Designing a minibinder against an insect endonuclease domain protein

An aspartate sits in a loop just before an exposed strand, a negative charge beside a largely hydrophobic patch. This is the binding site on our target, a DNA/RNA non-specific endonuclease/pyrophosphatase/phosphodiesterase domain-containing protein from Polyneoptera. All structures and changes in binding here are computed, not measured.

Target sequence: MNSAPQWQTFNGGNWNTLEDNVRRYARDKAVDLVVYTGTYGITTLPNARGVEKELYLYVDENNNNAMPIPKLFWKVVYNPLSQAATVFIGVNNPYITSLKNDYQLCNDVSSKVSWLTWDKNSQKKGFSYACEFADFRKSVPAMPALTVKSLLI

Starting binder, 71 residues: MIIAEHIDRNGRERSFFVLDDDGRYRRVRVTISRSASDRPEEIVRAALRRFRRFFGDAARRVPIDVRIEDD

Modelled complex:
Amino acid sequence: MNSAPQWQTFNGGNWNTLEDNVRRYARDKAVDLVVYTGTYGITTLPNARGVEKELYLYVDENNNNAMPIPKLFWKVVYNPLSQAATVFIGVNNPYITSLKNDYQLCNDVSSKVSWLTWDKNSQKKGFSYACEFADFRKSVPAMPALTVKSLLI
Amino acid sequence: MIIAEHIDRNGRERSFFVLDDDGRYRRVRVTISRSASDRPEEIVRAALRRFRRFFGDAARRVPIDVRIEDD
């Protein structure tokens, strides 16, 4: 599997756990899944004067900021036959100490997703939560429309 | 950029690149294990049928890169 290094999160703990849980789900339930992965926003940190500045991995040959460091990673896990989906969100900011409203794209439904083994409230492993697809897509309309009838549980 | 992957019922991953910018897709990759069949052309046809089933005709103008891997 080729993945661009600039899309890896520093908090690979919960995100790696999620990826393993998804593969295990497909195997244990004997189902095919389609998984959409993307990003939302740009991580900021305050400069020396306290002003929040967007972070980028590097500056390109024209001295423009390139490859923004995303604020959130998201994963839509979809069974196209049952039309069940659950969306998973990982926070890519190591400096927050609690999940703030501006990081929440949806009402968290992770308590309904019993097959996860992640530690969603761990700052070190990355704050994480889960969304219903329709709720998530209000914030991320670039995600393709899917017919979703239920949570993937 | 949005990446779409197919995870099969054995937990094996396929990778698709999907960039949905005003309904456009950039590139789709379908990865197939060589151990799935003795006939690579049948593997490719099965992969394309599966792609169309999961993503529909809206993505048919997208270039498809089919890769065959050893296990």
């Amino acid at each position: 599997m080729n993945s661009a290094p600039q899309w890896q999160t520093f908090n690979g703990g919960n995100w790696n756990t999620l990826e393993d849980n998804v593969r295990r789900y497909a195997r244990d339930k004997a189902v095919d899944l389609v998984v959409y992965t993307g990003t939302y926003g740009i991580t900021t940190l305050p400069n020396a004067r306290g002003v929040e500045k967007e972070l980028y991995l590097y500056v390109d040959e024209n001295n423009n900021n390139a490859m923004p460091i995303p604020k959130l990673f998201w994963k839509v896990v979809y069974n196209p036959l049952s039309q069940a989906a659950t969306v998973f969100i990982g926070v890519n900011n190591p400096y927050i100490t609690s999940l703030k409203n501006d990081y929440q794209l949806c009402n968290d439904v992770s308590s309904k997703v019993s097959w996860l083994t992640w530690d969603k409230n761990s700052q070190k492993k990355g704050f994480s939560y889960a969304c219903e697809f329709a709720d998530f897509r209000k914030s991320v309309p670039a995600m393709p429309a899917l017919t979703v009838k239920s949570l993937l549980i | 950029m949005i990446i779409a992957e197919h995870i099969d019922r054995n937990g094996r991953e396929r990778s698709f690149f999907v960039l949905d910018d005003d309904g456009r897709y950039r590139r789709v990759r379908v990865t197939i294990s060589r151990s799935a069949s003795d006939r690579p052309e049948e593997i490719v046809r099965a992969a394309l049928r599966r792609f169309r089933r999961f993503f529909g005709d809206a993505a048919r103008r997208v270039p498809i890169d089919v890769r065959i891997e050893d296990d």

The aspartate is target D32, and the strand runs from L33 to T37. The binder lays its first strand alongside, making backbone hydrogen bonds from I3, E5 and I7 to target T37, V35 and L33. Binder H6 and R9 meet D32, while F54 and F55 reach from the binder's helix to the patch around target V34 and Y36. Each mutant is made from, and compared with, the best design so far, the incumbent.

1. Problem: If R61G is made, would you expect a stronger or weaker binder? Solution: Neither; predicted binding is comparable. Position 61 lies in a binder loop, and neither arginine nor glycine holds a steady contact with the target. The starting design remains the incumbent.

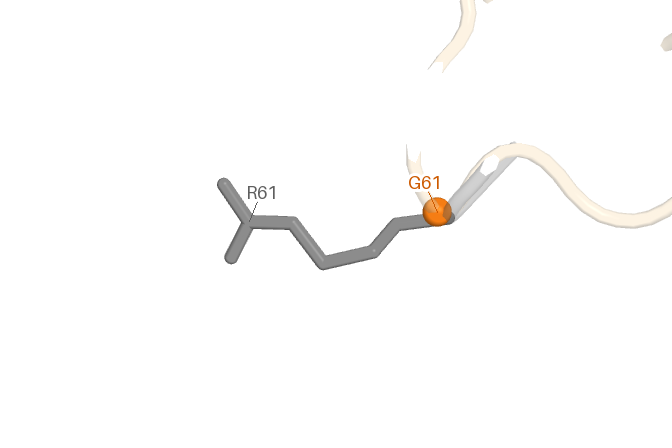
R61G, with no target residue near enough to draw; close-ups show the old side chain in gray, the new in orange and target residues in blue. Dashes in these pictures mark polar contacts in a single prediction; the text counts only contacts that most of the models share.

2. Problem: Good or bad for predicted binding: I7T with R9S? Solution: Bad, and both are dropped. In the incumbent, I7 packs against target R23 and V35, while R9, in the following loop, lies against target A30 and V31 and forms a salt bridge with D32. The mutant cannot be placed reliably on the target. Threonine offers less hydrophobic surface and serine no charge, so either could be responsible.

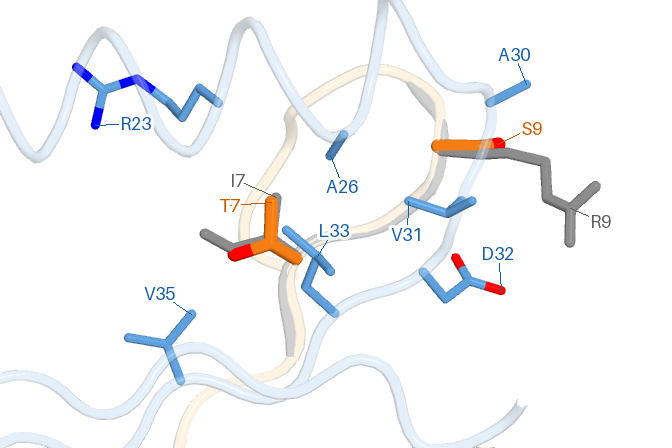
I7T and R9S, with target R23, A26, A30 to L33 and V35.

3. Problem: Is the R9Y mutant predicted to be a stronger binder than the incumbent? Solution: No, weaker, so R9 stays. Again no trustworthy binding arrangement emerges, this time from a single mutation. Tyrosine is large but neutral, like serine unable to form a salt bridge, which suggests that target D32 favors a positive partner here.

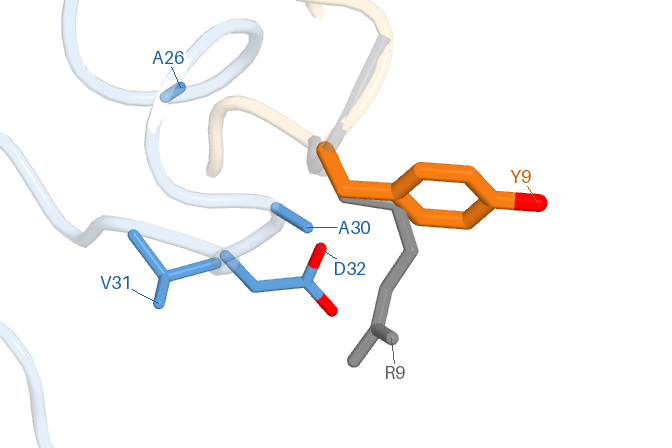
R9Y, with target A26, A30, V31 and D32.

4. Problem: Does I3V with T31V bring about stronger predicted binding? Solution: No; it matches the incumbent, which stays. Binder position 3 bonds to target T37 through its backbone, which valine does as well as isoleucine. Position 31, on the binder's third strand, has no lasting target contact in either form.

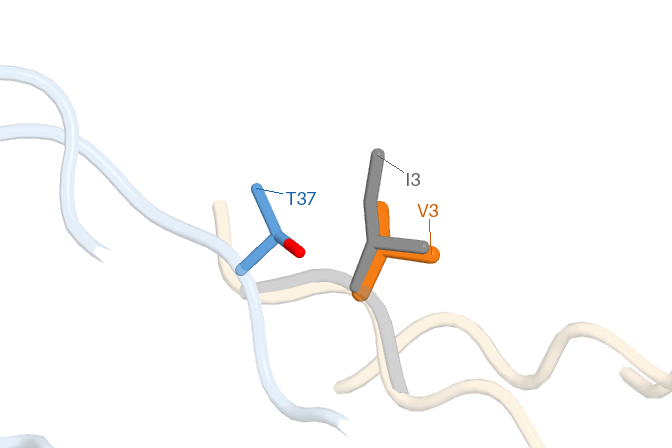
I3V, with target T37.

5. Problem: After H6N and R29E, is the binder predicted to hold the target more or less avidly? Solution: Less avidly, it seems, and neither is kept. H6 rests against target D32 and hydrogen-bonds to it, whereas R29, on the third strand, makes no steady contact. The mutant's placement is too uncertain to read new contacts. Shortening residue 6 or reversing the charge at 29 might each matter, and we cannot separate them.

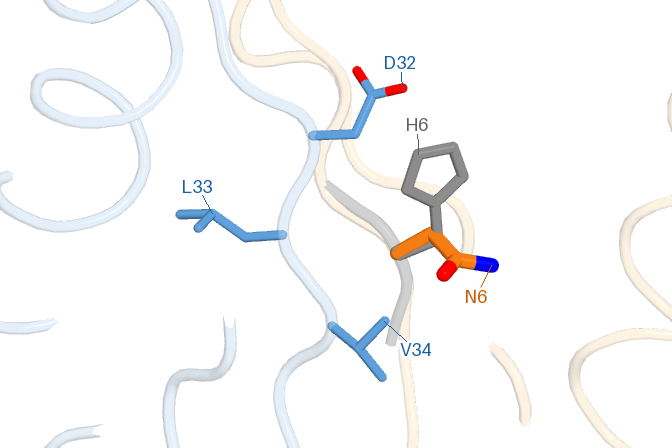
H6N, with target D32, L33 and V34.

6. Problem: Is the mutant carrying I3V and H6Y predicted to bind worse than the incumbent? Solution: No, they are comparable, and the incumbent stands. V3 keeps the backbone bond to target T37. Y6, like histidine a ring that can donate a hydrogen bond, preserves both the packing and the bond to target D32.

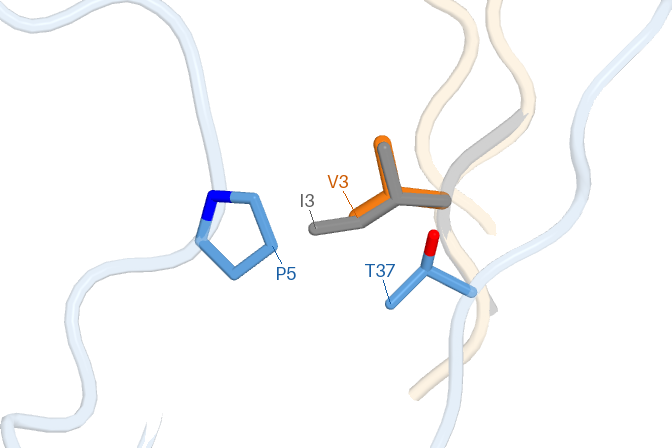
I3V, with target P5 and T37.

7. Problem: With I7M and G11A, would you expect a stronger or weaker binder? Solution: Weaker, by prediction, so both are discarded. I7 pairs with target L33 and packs on R23 and V35, while loop residue G11 only grazes target R23 and R27. The mutant finds no dependable position on the target. Methionine loses the branching that suits a strand, and alanine may strain a loop built around glycine; either explanation is possible.

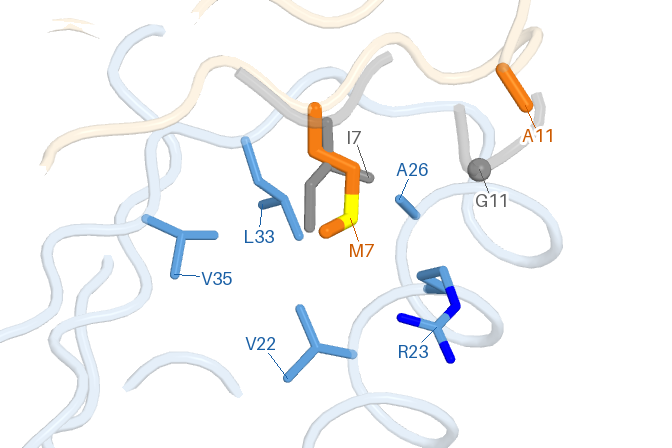
I7M and G11A, with target V22, R23, A26, L33 and V35.

8. Problem: Good or bad for predicted binding: I3V, H6Y, Y25P and V44A together? Solution: Good, and all four enter the new incumbent. V3 and Y6 preserve the contacts with target T37 and D32. That pair was neutral in mutant 6, which points to loop mutation Y25P, helix mutation V44A or the combination, though neither position steadily touches the target. Binder R9 gains a hydrogen bond to the backbone of target A30, perhaps through a subtle change in the fold. The gain comes even though binder F54 leaves target P80 and binder D8 approaches the like charge of D32.

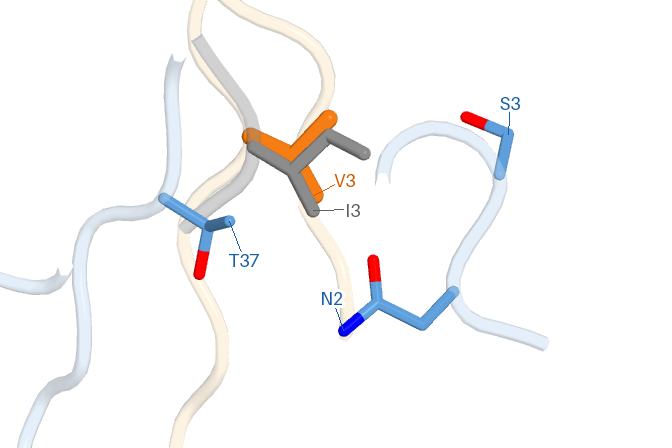
I3V, with target N2, S3 and T37.

9. Problem: On this background, does R61G give a stronger predicted binder than the incumbent? Solution: Yes, stronger, and it is carried forward. The loop position still makes no steady target contact before or after, so contacts do not explain the result. Recall that the same mutation was neutral in mutant 1: an outcome can depend on the surrounding sequence.

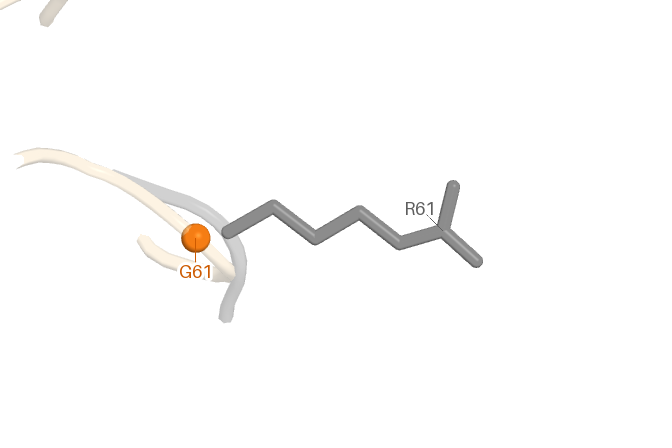
R61G, with no target residue close enough to be shown.

10. Problem: Do E13F and E41D bring about stronger predicted binding? Solution: Yes, and both join the incumbent. Neither loop position 13 nor helix position 41 engages the target steadily, but other contacts change. Binder R50 forms a salt bridge with target D32, and binder Y6 and F54 pack against target V34, while binder M1 loses target W7. The benefit plausibly comes from this closer fit around D32 and V34, though neither mutation can claim it alone.

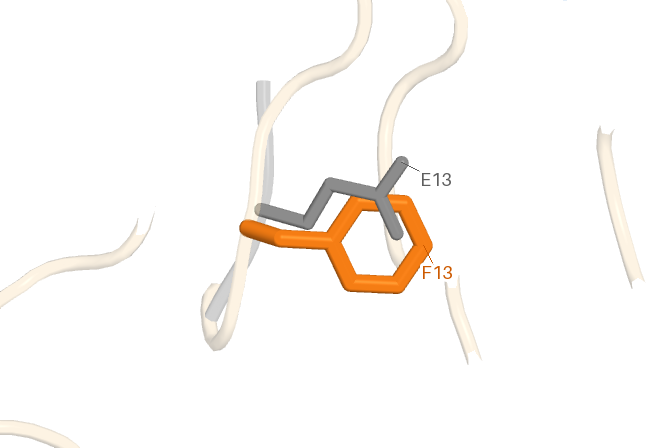
E13F, with no target residue within drawing range.

11. Problem: After V28A, is the binder predicted to hold the target more or less avidly? Solution: Much less avidly, it seems, so V28 is retained. This third-strand position has no steady target contact as valine or alanine, and the interface offers no explanation. Valine favors strands and fills more space, so it may support the fold that presents the binding strand.

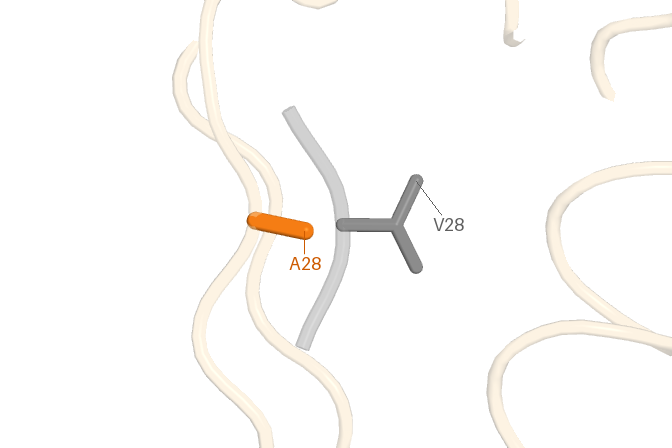
V28A, with no target residue nearby to display.

12. Problem: Is the mutant carrying I7W and D8Y predicted to bind worse than the incumbent? Solution: Yes, far worse, and it is set aside. I7 now packs on target V35; W7 keeps that contact and the backbone bond to L33, and adds packing on target R23 and L33. Y8 removes the like charge near target D32 but only brushes V31 and D32. Binder I2 also gains contact with target A142. These changes look helpful, so the contact pattern does not explain the loss. Tryptophan may be too bulky here, or D8 may help shape the binder's loop.

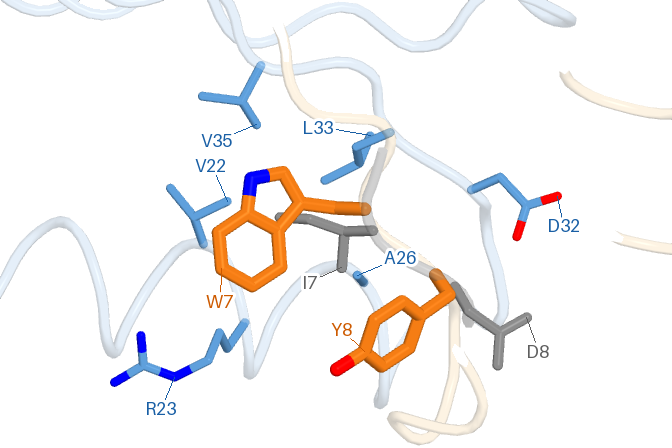
I7W and D8Y, with target V22, R23, A26, D32, L33 and V35.

13. Problem: If A4V, I7M, D8N and R14D are made, would you expect a stronger or weaker binder? Solution: Far weaker, by prediction, and none is kept. V4 packs on target Y36 as alanine did. M7 retains its backbone bond but trades target V35 for V22, R23, A26 and L33. N8 skims target A26, V31 and D32, and second-strand position 14 has no steady contact either way. The whole binder shifts: F13 reaches target V35, L19 moves from target Y36 to P144, and target D32 loses both the Y6 hydrogen bond and the R50 salt bridge. That displacement may be the cost, but no single mutation can be blamed.

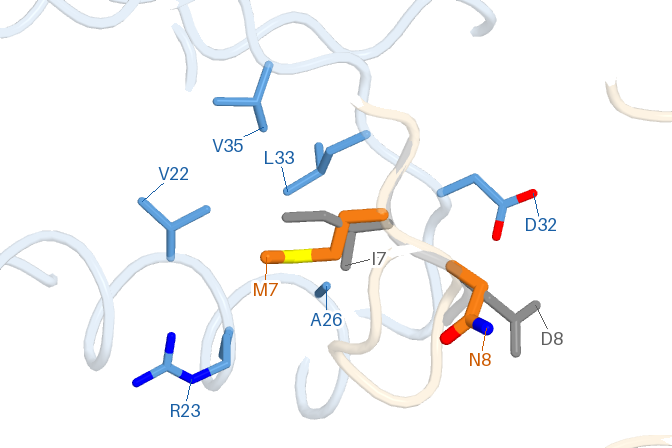
I7M and D8N, with target V22, R23, A26, D32, L33 and V35.

14. Problem: Good or bad for predicted binding: I64V? Solution: Neither good nor bad, so I64 stays. Neither residue makes lasting contact with the target from the binder's fourth strand. Unlike V28A, this trimming leaves a branched side chain, which may be why it is tolerated.

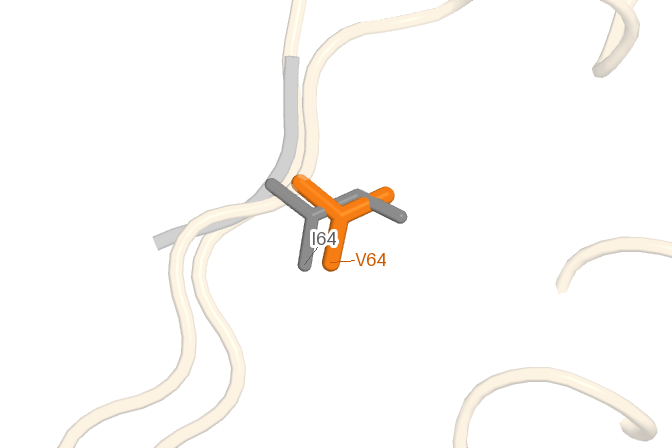
I64V, with no target residue close enough to draw.

15. Problem: Is the mutant carrying V3F, A4I, E5M and Y6F predicted to be a stronger binder than the incumbent? Solution: No, much weaker, and all four are rejected. F3 and M5 keep the backbone bonds to target T37 and V35, F3 adds contact with target W7, and I4 still packs on target Y36. F6 keeps target V34 but, lacking a hydroxyl, loses D32, against which binder R9 and R50 now pack. R50 also bonds to the backbone of target L33. Meanwhile binder L19 loses target Y36, and F54 loses target Y78 and P80. A bulkier strand may push these side chains off the hydrophobic patch, though the mutations are not tested separately.

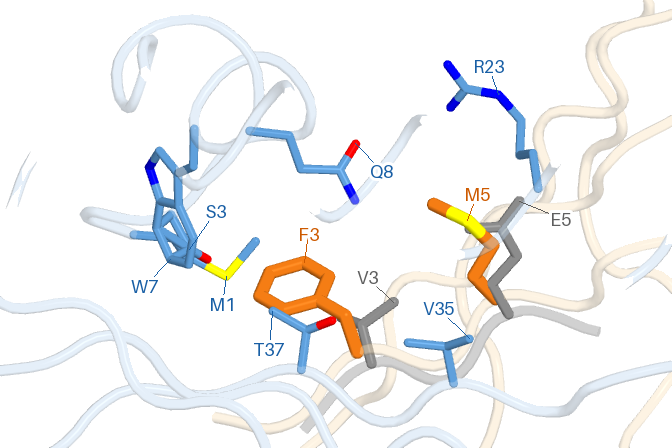
V3F and E5M, with target M1, S3, W7, Q8, R23, V35 and T37.

16. Problem: Do V3W and Y6N bring about stronger predicted binding? Solution: No; it matches the incumbent, which is retained. W3 keeps the backbone bond to target T37 and adds packing on target A4 and T37. N6 gives up the hydrogen bond to target D32 and only grazes L33 and V34. Binder R9 and R50 pack against D32, and binder R29 reaches target M1. Gains may offset losses, but the bond from position 6 appears dispensable here, so its loss alone is a doubtful explanation for mutants 5 and 15.

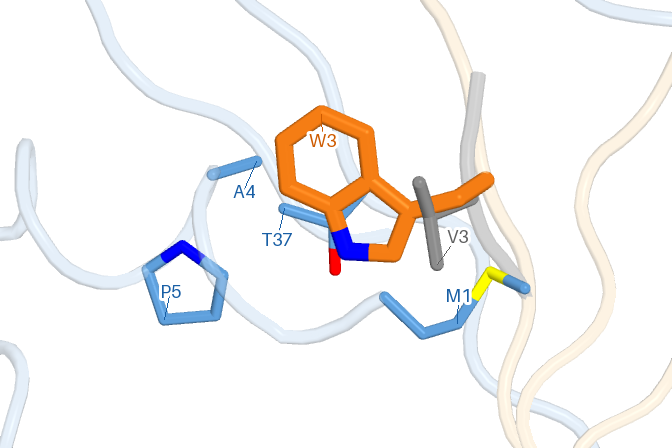
V3W, with target M1, A4, P5 and T37.

17. Problem: After R50K, is the binder predicted to hold the target more or less avidly? Solution: More avidly, it seems, and the mutant becomes the incumbent. From the binder's helix, R50 forms a salt bridge with target D32. K50 preserves it and also packs against that residue. Lysine's smaller charged tip may fit more easily at an aspartate already attended by binder Y6 and R9.

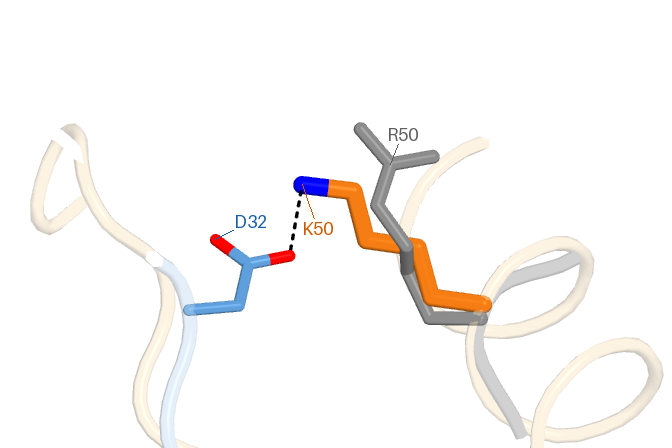
R50K, with target D32.

Mutant 17 is the best design overall. It carries I3V, H6Y, E13F, Y25P, E41D, V44A, R50K and R61G, has a confidently modelled interface, and is predicted to bind far better than the start.

Final binder: MIVAEYIDRNGRFRSFFVLDDDGRPRRVRVTISRSASDRPDEIARAALRKFRRFFGDAARGVPIDVRIEDD

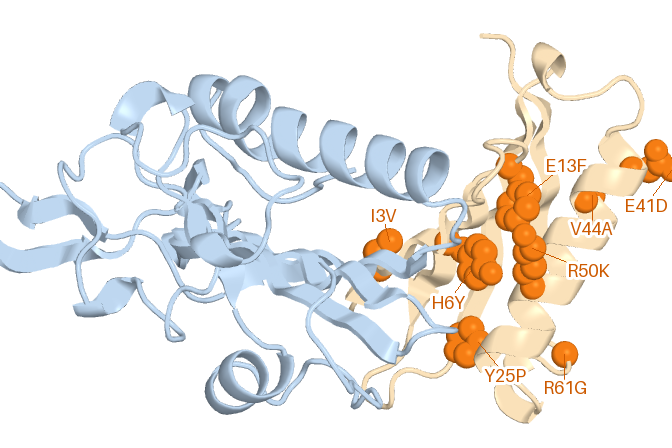
The final complex, with the target in pale blue, the binder in pale orange and side chains that differ from the start as orange spheres.

What does this target want from a binder? The predictions favor a strand whose positions 3, 5 and 7 pair through the backbone with target T37, V35 and L33. Position 3 accepts several hydrophobic side chains, while position 7 fares best as isoleucine: every mutant replacing it does worse, although each carries other mutations too. Around target D32, the predictions favor arginine at 9 and lysine at 50, with tyrosine at 6 a compatible but replaceable partner. The hydrophobic patch is covered by binder A4 and L19 on target Y36, and by F54 on target V34, Y78 and P80.

The predictions argue against removing the charge at 9, shrinking V28 to alanine, or loading the binding strand with several bulkier side chains at once. They give no reward to the mutants that remove D8, despite its closeness to target D32. They also favor attention to positions away from the interface, where several of the retained mutations lie.